# Antibody Fv designs against nuclear transport factor 2

The target, nuclear transport factor 2: MGDKPIWEQIGSSFIQHYYQLFDNDRTQLGAIYIDASCLTWEGQQFQGKAAIVEKLSSLPFQKIQHSITAQDHQPTPDSCIISMVVGQLKVMVLPQW

The starting Fv (chains H: and L:, each numbered sequentially; unprefixed residues are the target's): VH: EVQLEESGPELVRPGTSVKISCKASGYRSPYNLEGWVKQRPGHGFEWIGDIILFNDKTTNNEKFRGKAILTADTSSSTAYMQLSSLTSEDSAVYFCARFNVKSLTYGYWGQGTSVTVSS VL: DIVLTQAAFSNPVTLGASASISCRSSKSLLGSKGNELLYWYLQKPGQSPQLLIYQASNRASGAPDRFSGSGSGTDFTLRISRVEAEDVGVYYCAQSLSSRLTFGGGTKLEIK

Predicted complex (target, then binder):
Amino acid sequence: MGDKPIWEQIGSSFIQHYYQLFDNDRTQLGAIYIDASCLTWEGQQFQGKAAIVEKLSSLPFQKIQHSITAQDHQPTPDSCIISMVVGQLKVMVLPQW
Amino acid sequence: EVQLEESGPELVRPGTSVKISCKASGYRSPYNLEGWVKQRPGHGFEWIGDIILFNDKTTNNEKFRGKAILTADTSSSTAYMQLSSLTSEDSAVYFCARFNVKSLTYGYWGQGTSVTVSS
Amino acid sequence: DIVLTQAAFSNPVTLGASASISCRSSKSLLGSKGNELLYWYLQKPGQSPQLLIYQASNRASGAPDRFSGSGSGTDFTLRISRVEAEDVGVYYCAQSLSSRLTFGGGTKLEIK
């Protein structure tokens, strides 16, 4: 129903925007990340928006579509929202060269 | 620090429409949520609805269905509320407010826009 | 719909004395994270509301320390120690448990 707490509405809107960019053009994710951002990908850390966007842009996917099946959003004491997202991914993979 | 500045007072005739603006300065994000609240003497505060600037997604009080339409312009950090088919019942002060994740309530308020519908 | 009930007027208070304002909710305001989603605003004459207390007992930035909040579930109290002339106005409780923020009817603080 439409009675989600406001922080869940805000979190869901961020997730919608993030995966729109991720699925359509990962190079645009620079608008989401900041210089202080950190990404951990399969145990490897990437610090700052440039490194993060480079890593995500280098993934061997031409076209992808996320289908989000669950979201959990929680406010933090430091005025942020922590989000856990579960979903399925449909991938159009380029031939390996 | 966030500041919300609403458009100025409106004196309007019954049956017309008015559009109130709420411009934010300071911290800006497309994910911000702006709410709208009506205040009349003797009626306290009535929540009208809210809008997330990124995607114009609204949550609306059904009491105001057909009366209030919420829109936003993310590039200017401005939210709008249009009131239509005005009657004397719409004469009130209208506040915009921004949701604050730390407090989990409206933490920043505009100065209020007085709308007077003269019959 | 969550209804918040306040008396329209406080008992008149002399400057320097304490005042208490009550708010009763039609449903428990205890959030899923154990926090009470109840708020206190002051609206001084001719001004917009200002947040005084968030989540039942936390003072907002800029709120004088003579304001304190208490209560849980459905019953909440705002206490003002050492009332000053600048405290005149209408005090509203509000809740954010649902997507629809609702407000109490307001309690006007009167000074003798």

All structures and binding outcomes here are computed predictions, not measurements.

## H:D50->E + L:L101->W

The first design, H:D50->E + L:L101->W, was predicted to bind more weakly than the running best, at this point the starting Fv. H:D50 had only grazed I6 and Q9 on the target's helix, while L:L101 had packed against I6. Both replacements were larger and may have crowded that spot, but the model found no reliable pose to confirm it.

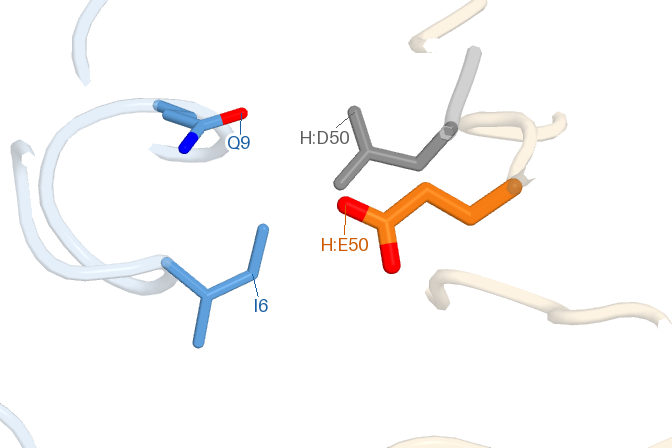
H:D50->E beside I6 and Q9, with the old side chain in gray, the new one in orange and target residues in blue. These views use one predicted model apiece and draw its polar contacts as dashes; the text goes by what most predictions agree on, which may be fewer bonds.

## H:F54->Y + H:F99->V + L:L101->M

The H:F54->Y + H:F99->V + L:L101->M variant was predicted to associate about as readily as the running best, which stayed in place. In CDR-H2, H:Y54 kept the contact with H17, added Q16 and hydrogen-bonded to Q20. Meanwhile, the smaller H:V99 held I6 but no longer reached I10, L:M101 let go of I6, and H:T59 lost its hydrogen bond to Q9. The gains and losses plausibly cancelled.

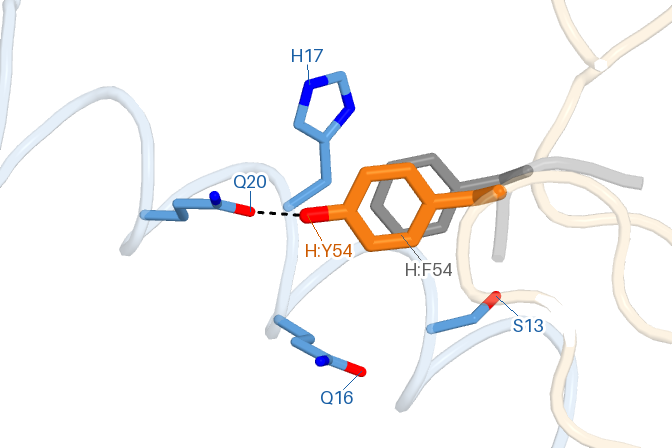
H:F54->Y with S13, Q16, H17 and Q20.

## H:Y31->S + H:N55->V + H:V101->L

Against the target, the H:Y31->S + H:N55->V + H:V101->L form performed better in the prediction and became the running best. In CDR-H3, H:V101 had rested on the strand residues S79 and I81, and the longer leucine reached W7 and C80 as well. H:V55 packed on H17, where asparagine had only brushed S13 and Q16.

H:S31 gave up the tyrosine's packing on F14 and H17 and its hydrogen bond to H17, but H:F54 now met F14. The new hydrophobic contacts may have outweighed that loss, though no mutation could be credited alone.

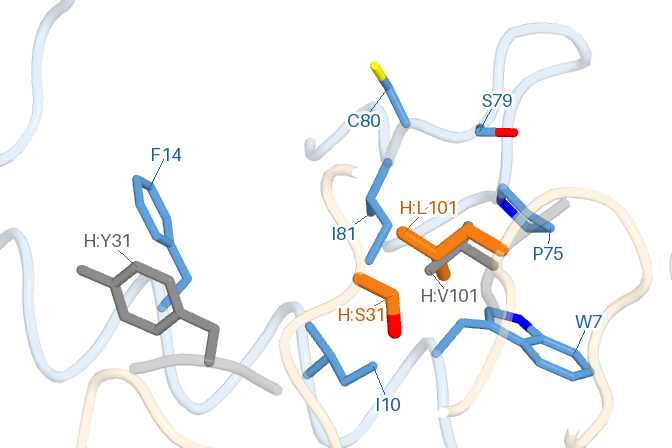
H:V101->L and H:Y31->S with W7, I10, F14, P75, S79, C80 and I81.

## H:I52->P + H:T59->K + L:L97->A + L:R100->S

With the running best as the baseline, H:I52->P + H:T59->K + L:L97->A + L:R100->S sharply lowered predicted affinity. H:I52 had packed on Q9 and S13, whereas H:T59, L:L97 and L:R100 had lain lightly against Q9, P5 and D3, respectively. Proline restricts the backbone and removes its amide hydrogen, so it may have distorted CDR-H2. With no dependable placement for the variant, that remained a guess.

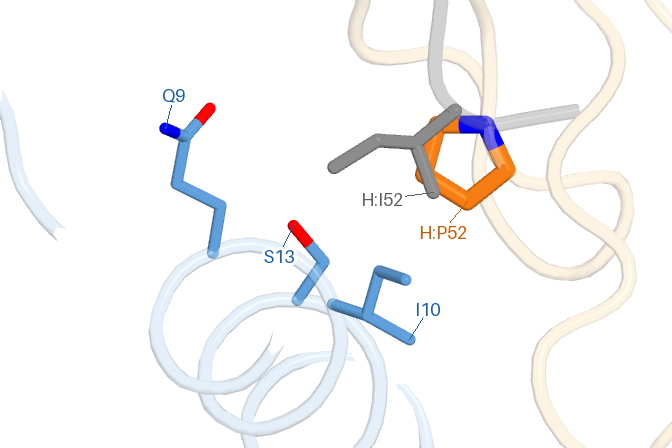
H:I52->P next to Q9, I10 and S13.

## H:L33->M + L:K33->H + L:S98->K

Variant H:L33->M + L:K33->H + L:S98->K came out as affinity-lowering in the model, and its position on the target was uncertain. H:L33 had sat on I6 and I10, a hydrophobic pair that a branched leucine may fit better than a flexible methionine. The light-chain residues had been peripheral, L:K33 near Q74 and P75 and L:S98 near D3, but their replacements could also have contributed.

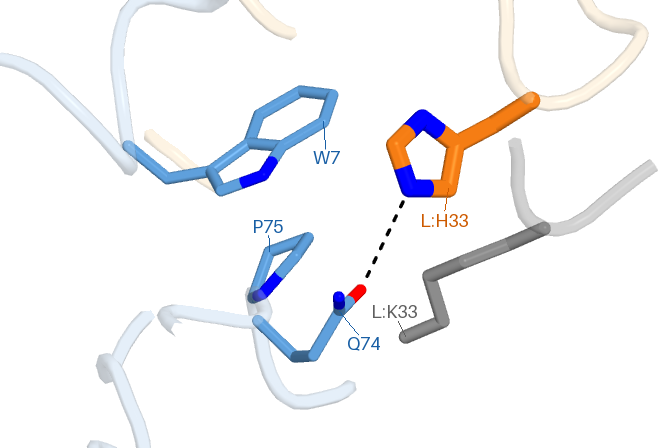
L:K33->H near W7, Q74 and P75.

## H:D50->F + L:S99->M

For the H:D50->F + L:S99->M variant, predicted affinity fell relative to the running best, and no convincing pose emerged. L:S99 in CDR-L3 had made a backbone-to-backbone hydrogen bond with K4 and a hydrogen bond to Q9, which methionine's side chain would be poorly suited to replace. H:D50, just touching I6, had again been enlarged in a design that lost its pose, hinting at limited room there.

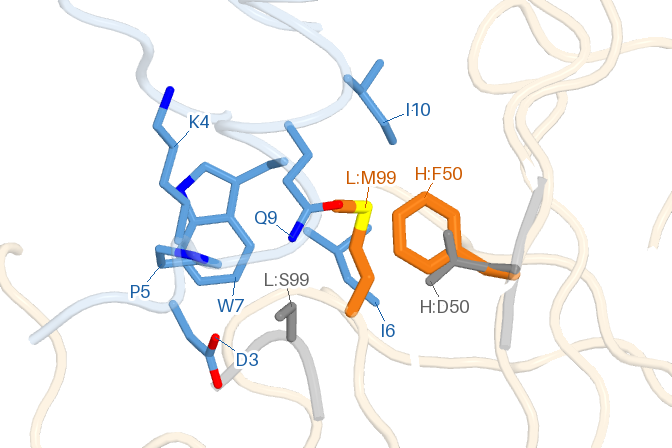
L:S99->M and H:D50->F near K4, I6 and Q9, with the variant laid onto the earlier design's pose.

## H:F54->D + H:L101->G + L:L97->P + L:R100->N

The combination H:F54->D + H:L101->G + L:L97->P + L:R100->N was predicted to bind far more weakly than the running best. H:F54 had covered I10, S13 and F14, and H:L101 had covered W7, S79, C80 and I81. A short acid and a glycine would strip away much of that nonpolar packing, and the proline may have strained CDR-L3, which had skimmed P5 and D3 at the mutated positions. The model could not place this binder with confidence.

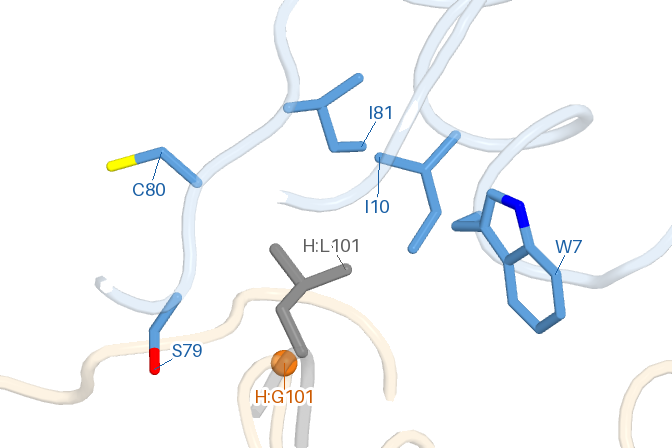
H:L101->G with W7, I10, S79, C80 and I81, the variant laid onto the earlier design's pose.

## H:P30->Y + H:F99->Y + L:G31->Y + L:S98->T

The H:P30->Y + H:F99->Y + L:G31->Y + L:S98->T variant was expected to associate more readily than the running best, and replaced it. In CDR-H1, H:P30 had touched S79; the tyrosine instead packed on F14, A31 and I32 and hydrogen-bonded to the A31 backbone. L:Y31 laid a ring against W7, where glycine had offered nothing.

H:Y99 packed on I6 and I10 in place of I6 and W7. L:T98 engaged G2, D3 and K4, with a hydrogen bond to the G2 backbone, whereas serine had scarcely met D3. H:T59 also regained its bond to Q9. Pairing new rings with the target's aromatics was a likely source of the gain, although all the mutations arrived together.

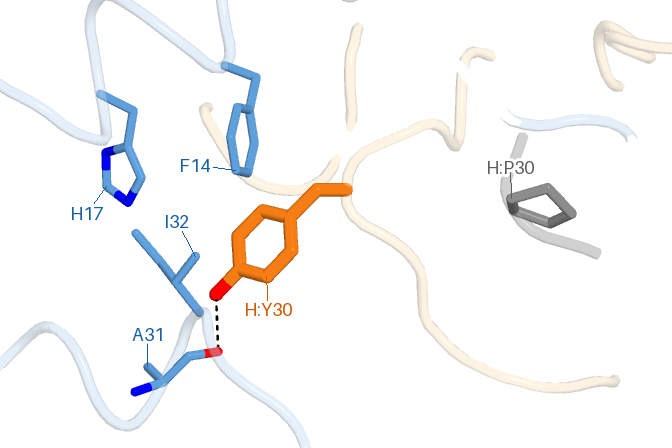
H:P30->Y with F14, H17, A31 and I32, the old binder laid onto the new pose.

## H:Y30->S + H:T59->R

Against the target, the H:Y30->S + H:T59->R form was predicted to perform worse than the running best. Serine kept none of the tyrosine's contacts with F14, A31 and I32. H:R59 leaned on Q9 without threonine's hydrogen bond, and H:I52 lost its packing on I10. The result was consistent with a need for a ring at H:30, though the arginine may have shared the blame.

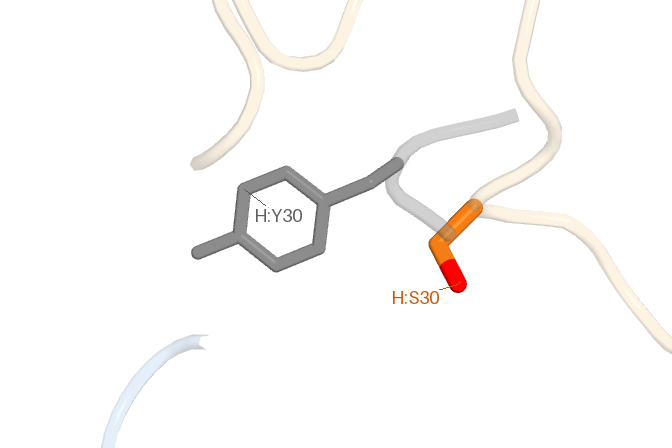
H:Y30->S, with the old binder laid onto the new pose and no target residue close enough to be drawn.

## L:K33->N + L:N35->L

With the running best as the baseline, L:K33->N + L:N35->L raised predicted affinity, and both mutations were carried forward. Neither CDR-L1 position had been in steady contact with the target. Now L:N33 hydrogen-bonded to Q74, a natural pairing of amides, and L:L35 just reached P75. Nearby, L:Y31 gained a hydrogen bond to E8, so the benefit may have come from better seating of the whole loop.

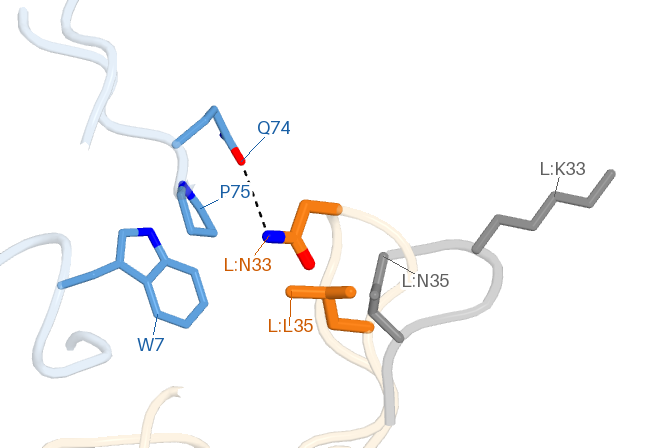
L:K33->N and L:N35->L with W7, Q74 and P75, the old binder laid onto the new pose.

## H:Y30->F + H:I52->L

Variant H:Y30->F + H:I52->L was affinity-enhancing in the prediction and became the running best. Without the hydroxyl, the ring at H:30 gave up A31 and I32, including the backbone hydrogen bond, and lay along the helix on S13, F14 and H17. H:L52 packed on I10 as isoleucine had. That suggested the ring mattered more than its hydrogen bond, although a subtly better fit by the leucine could not be excluded.

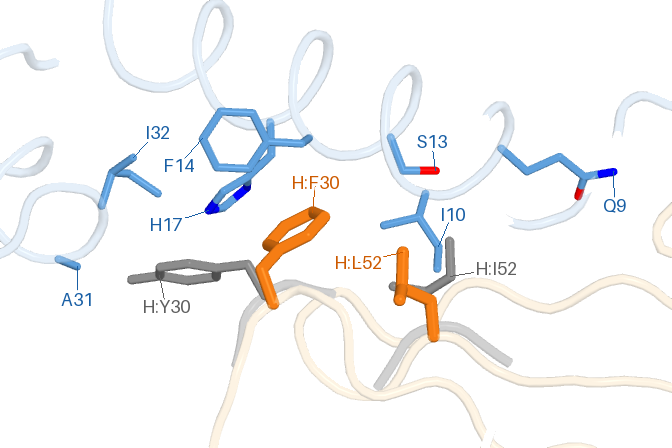
H:Y30->F and H:I52->L with I10, S13, F14, H17, A31 and I32.

## H:L53->F + H:Y99->F + L:L35->I + L:S99->R

For the H:L53->F + H:Y99->F + L:L35->I + L:S99->R variant, computed affinity fell below the running best. H:F99 exchanged I10 for W7 while keeping I6, L:I35 lost the light touch on P75, and H:53 had no lasting contact as either residue. L:R99 preserved serine's interactions with K4, I6 and Q9 and added packing on Q9. The hydrogen bonds from H:T59 to Q9 and L:N33 to Q74 disappeared, however, which may have outweighed that addition.

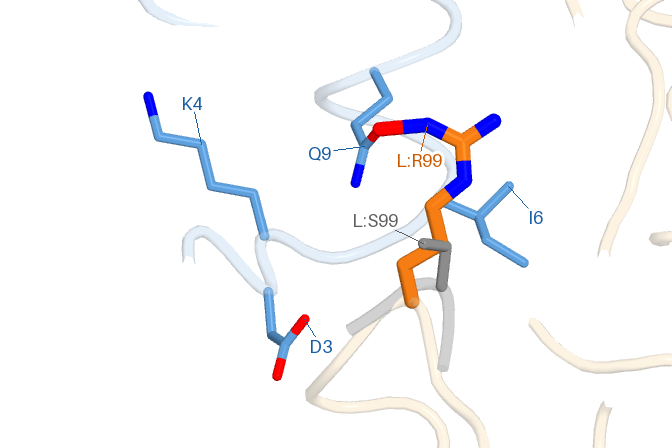
L:S99->R with D3, K4, I6 and Q9.

## H:S31->M + H:L33->Q

The design carrying H:S31->M + H:L33->Q was predicted to bind more weakly than the running best. H:Q33 retained I6 but lost I10, putting a polar amide against a greasy patch. H:M31 reached F14, where serine had only grazed I10, but its neighbour H:F30 came off S13 and H17. The new methionine contact was apparently a poor trade for the helix packing lost around it.

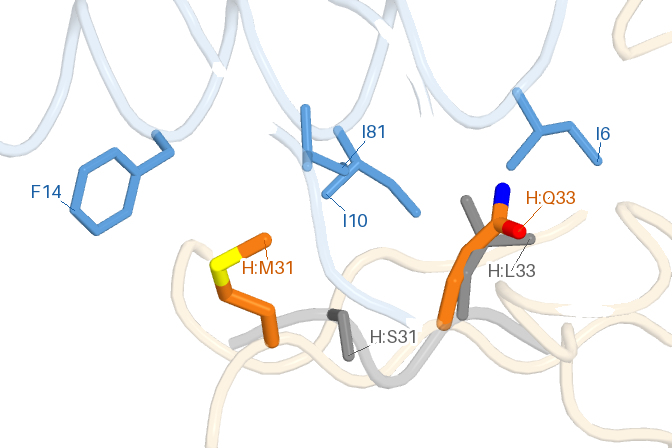
H:L33->Q and H:S31->M with I6, I10, F14 and I81.

## H:F30->L + H:Y106->W

The H:F30->L + H:Y106->W variant was modelled as associating far less readily than the running best. H:L30 left S13, F14 and H17 and touched S79, as proline once had, suggesting that hydrophobicity without an aromatic ring was not enough here. H:W106 packed on I6, which tyrosine had scarcely reached, but H:L33 lost that same residue, perhaps displaced by the larger ring. The hydrogen bonds from H:T59 to Q9 and L:N33 to Q74 also went.

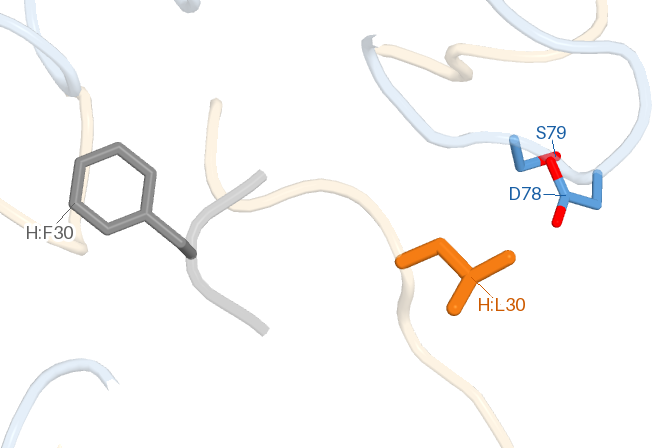
H:F30->L with D78 and S79, the old binder laid onto the new pose.

## H:Y99->V + H:K102->Q + L:Y31->W + L:L97->W

Against the target, the H:Y99->V + H:K102->Q + L:Y31->W + L:L97->W form performed far worse than the running best in the prediction. H:V99 kept I6 but lost I10, and L:W31 kept P5 and W7 but lost the hydrogen bond to E8. H:Q102 remained marginal at S79, as did L:W97 at K4 and P5. H:F30 slipped off S13, while H:L33 and H:D50 picked up Q9. Valine at H:99 had appeared earlier in a design with no net loss, and these contacts did not fully explain so large a drop.

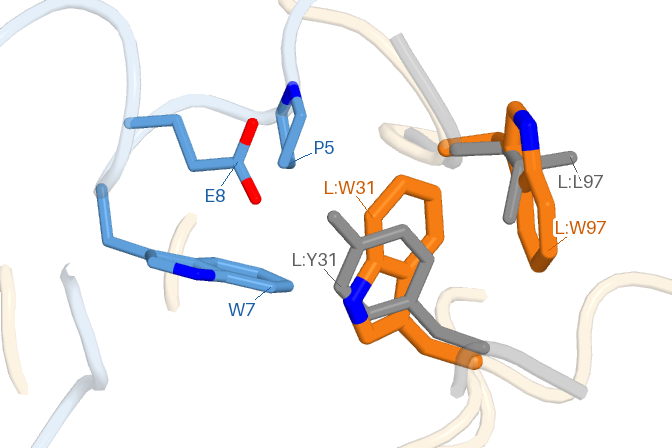
L:Y31->W and L:L97->W with P5, W7 and E8.

## L:Y31->W + L:T98->E

With the running best as the baseline, L:Y31->W + L:T98->E lowered predicted affinity. Tryptophan again covered P5 and W7 without bonding to E8, and L:N33 lost its bond to Q74. L:E98 packed on D3 as threonine had, but set one acid against another. Either charge repulsion or the missing hydrogen bonds could have accounted for the decline.

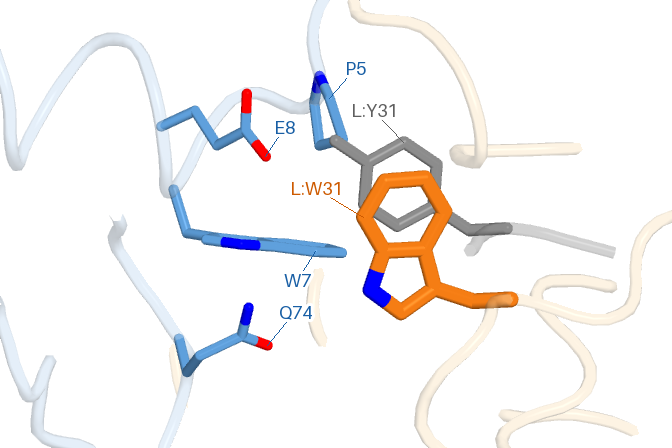
L:Y31->W with P5, W7, E8 and Q74.

## H:L104->V + L:L35->I + L:L97->Y + L:R100->K

Variant H:L104->V + L:L35->I + L:L97->Y + L:R100->K was predicted to be affinity-lowering relative to the running best. H:V104 still packed on W7 and P75, L:I35 still skimmed P75, and L:Y97 stayed at the edge of K4 and P5. L:K100 lost a faint contact with D3, while L:S99 gained a hydrogen bond to the G2 backbone. These small shifts offered no clear explanation.

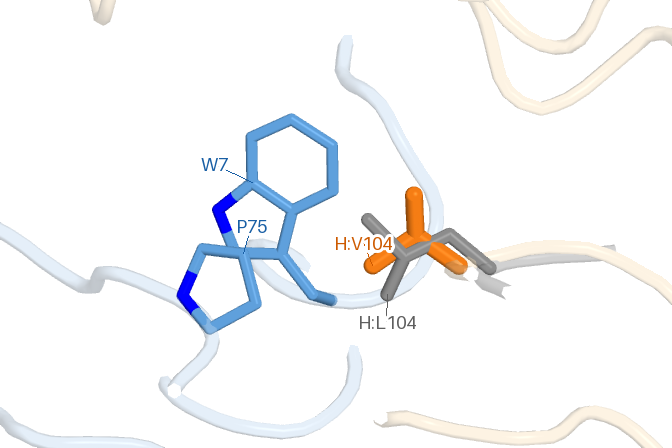
H:L104->V against W7 and P75.

## The final design

The best design overall was the one completed by H:Y30->F + H:I52->L. It was predicted to bind far better than the starting Fv, with moderate confidence in its interface. Relative to the start, it carried H:P30->F + H:Y31->S + H:I52->L + H:N55->V + H:F99->Y + H:V101->L + L:G31->Y + L:K33->N + L:N35->L + L:S98->T.

Its sequence: VH: EVQLEESGPELVRPGTSVKISCKASGYRSFSNLEGWVKQRPGHGFEWIGDILLFVDKTTNNEKFRGKAILTADTSSSTAYMQLSSLTSEDSAVYFCARYNLKSLTYGYWGQGTSVTVSS VL: DIVLTQAAFSNPVTLGASASISCRSSKSLLYSNGLELLYWYLQKPGQSPQLLIYQASNRASGAPDRFSGSGSGTDFTLRISRVEAEDVGVYYCAQSLTSRLTFGGGTKLEIK

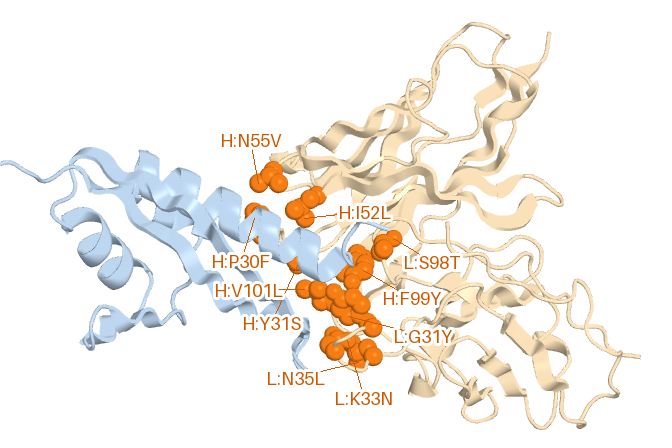
The whole final complex, with the target in pale blue, the binder in pale orange and side chains that differ from the start as orange spheres.

## What this target wants from a binder

The predictions favored hydrophobic coverage of the helix from I6 to H17. That meant an aromatic ring at H:30, preferably phenylalanine over S13, F14 and H17, with H:F54 and H:V55 also on H17. H:L33 and H:Y99 covered I6 and I10, and H:L52 backed them up on I10. Leucines at H:101 and H:104 extended the interface to S79 and I81 and to W7 and P75, respectively, with L:L37 also on W7.

Around that core, the predictions favored well-placed hydrogen bonds. L:Y31 packed on P5 and W7 while bonding to E8. Small polar residues served elsewhere: L:N33 for Q74, H:T59 and L:S99 for Q9, and the L:S99 backbone for K4. H:K57 added a bond to S13.

The predictions disfavored designs that removed the ring at H:30, replaced H:L33, enlarged H:D50, put a long basic residue at H:59 or tryptophan at L:31, or placed an acid opposite D3. Designs that stripped H:F54 and H:L101, introduced proline at H:52, or otherwise altered L:L97 and L:R100 also fared poorly. Every mutation was tested alongside others, so these preferences are inferences from combinations.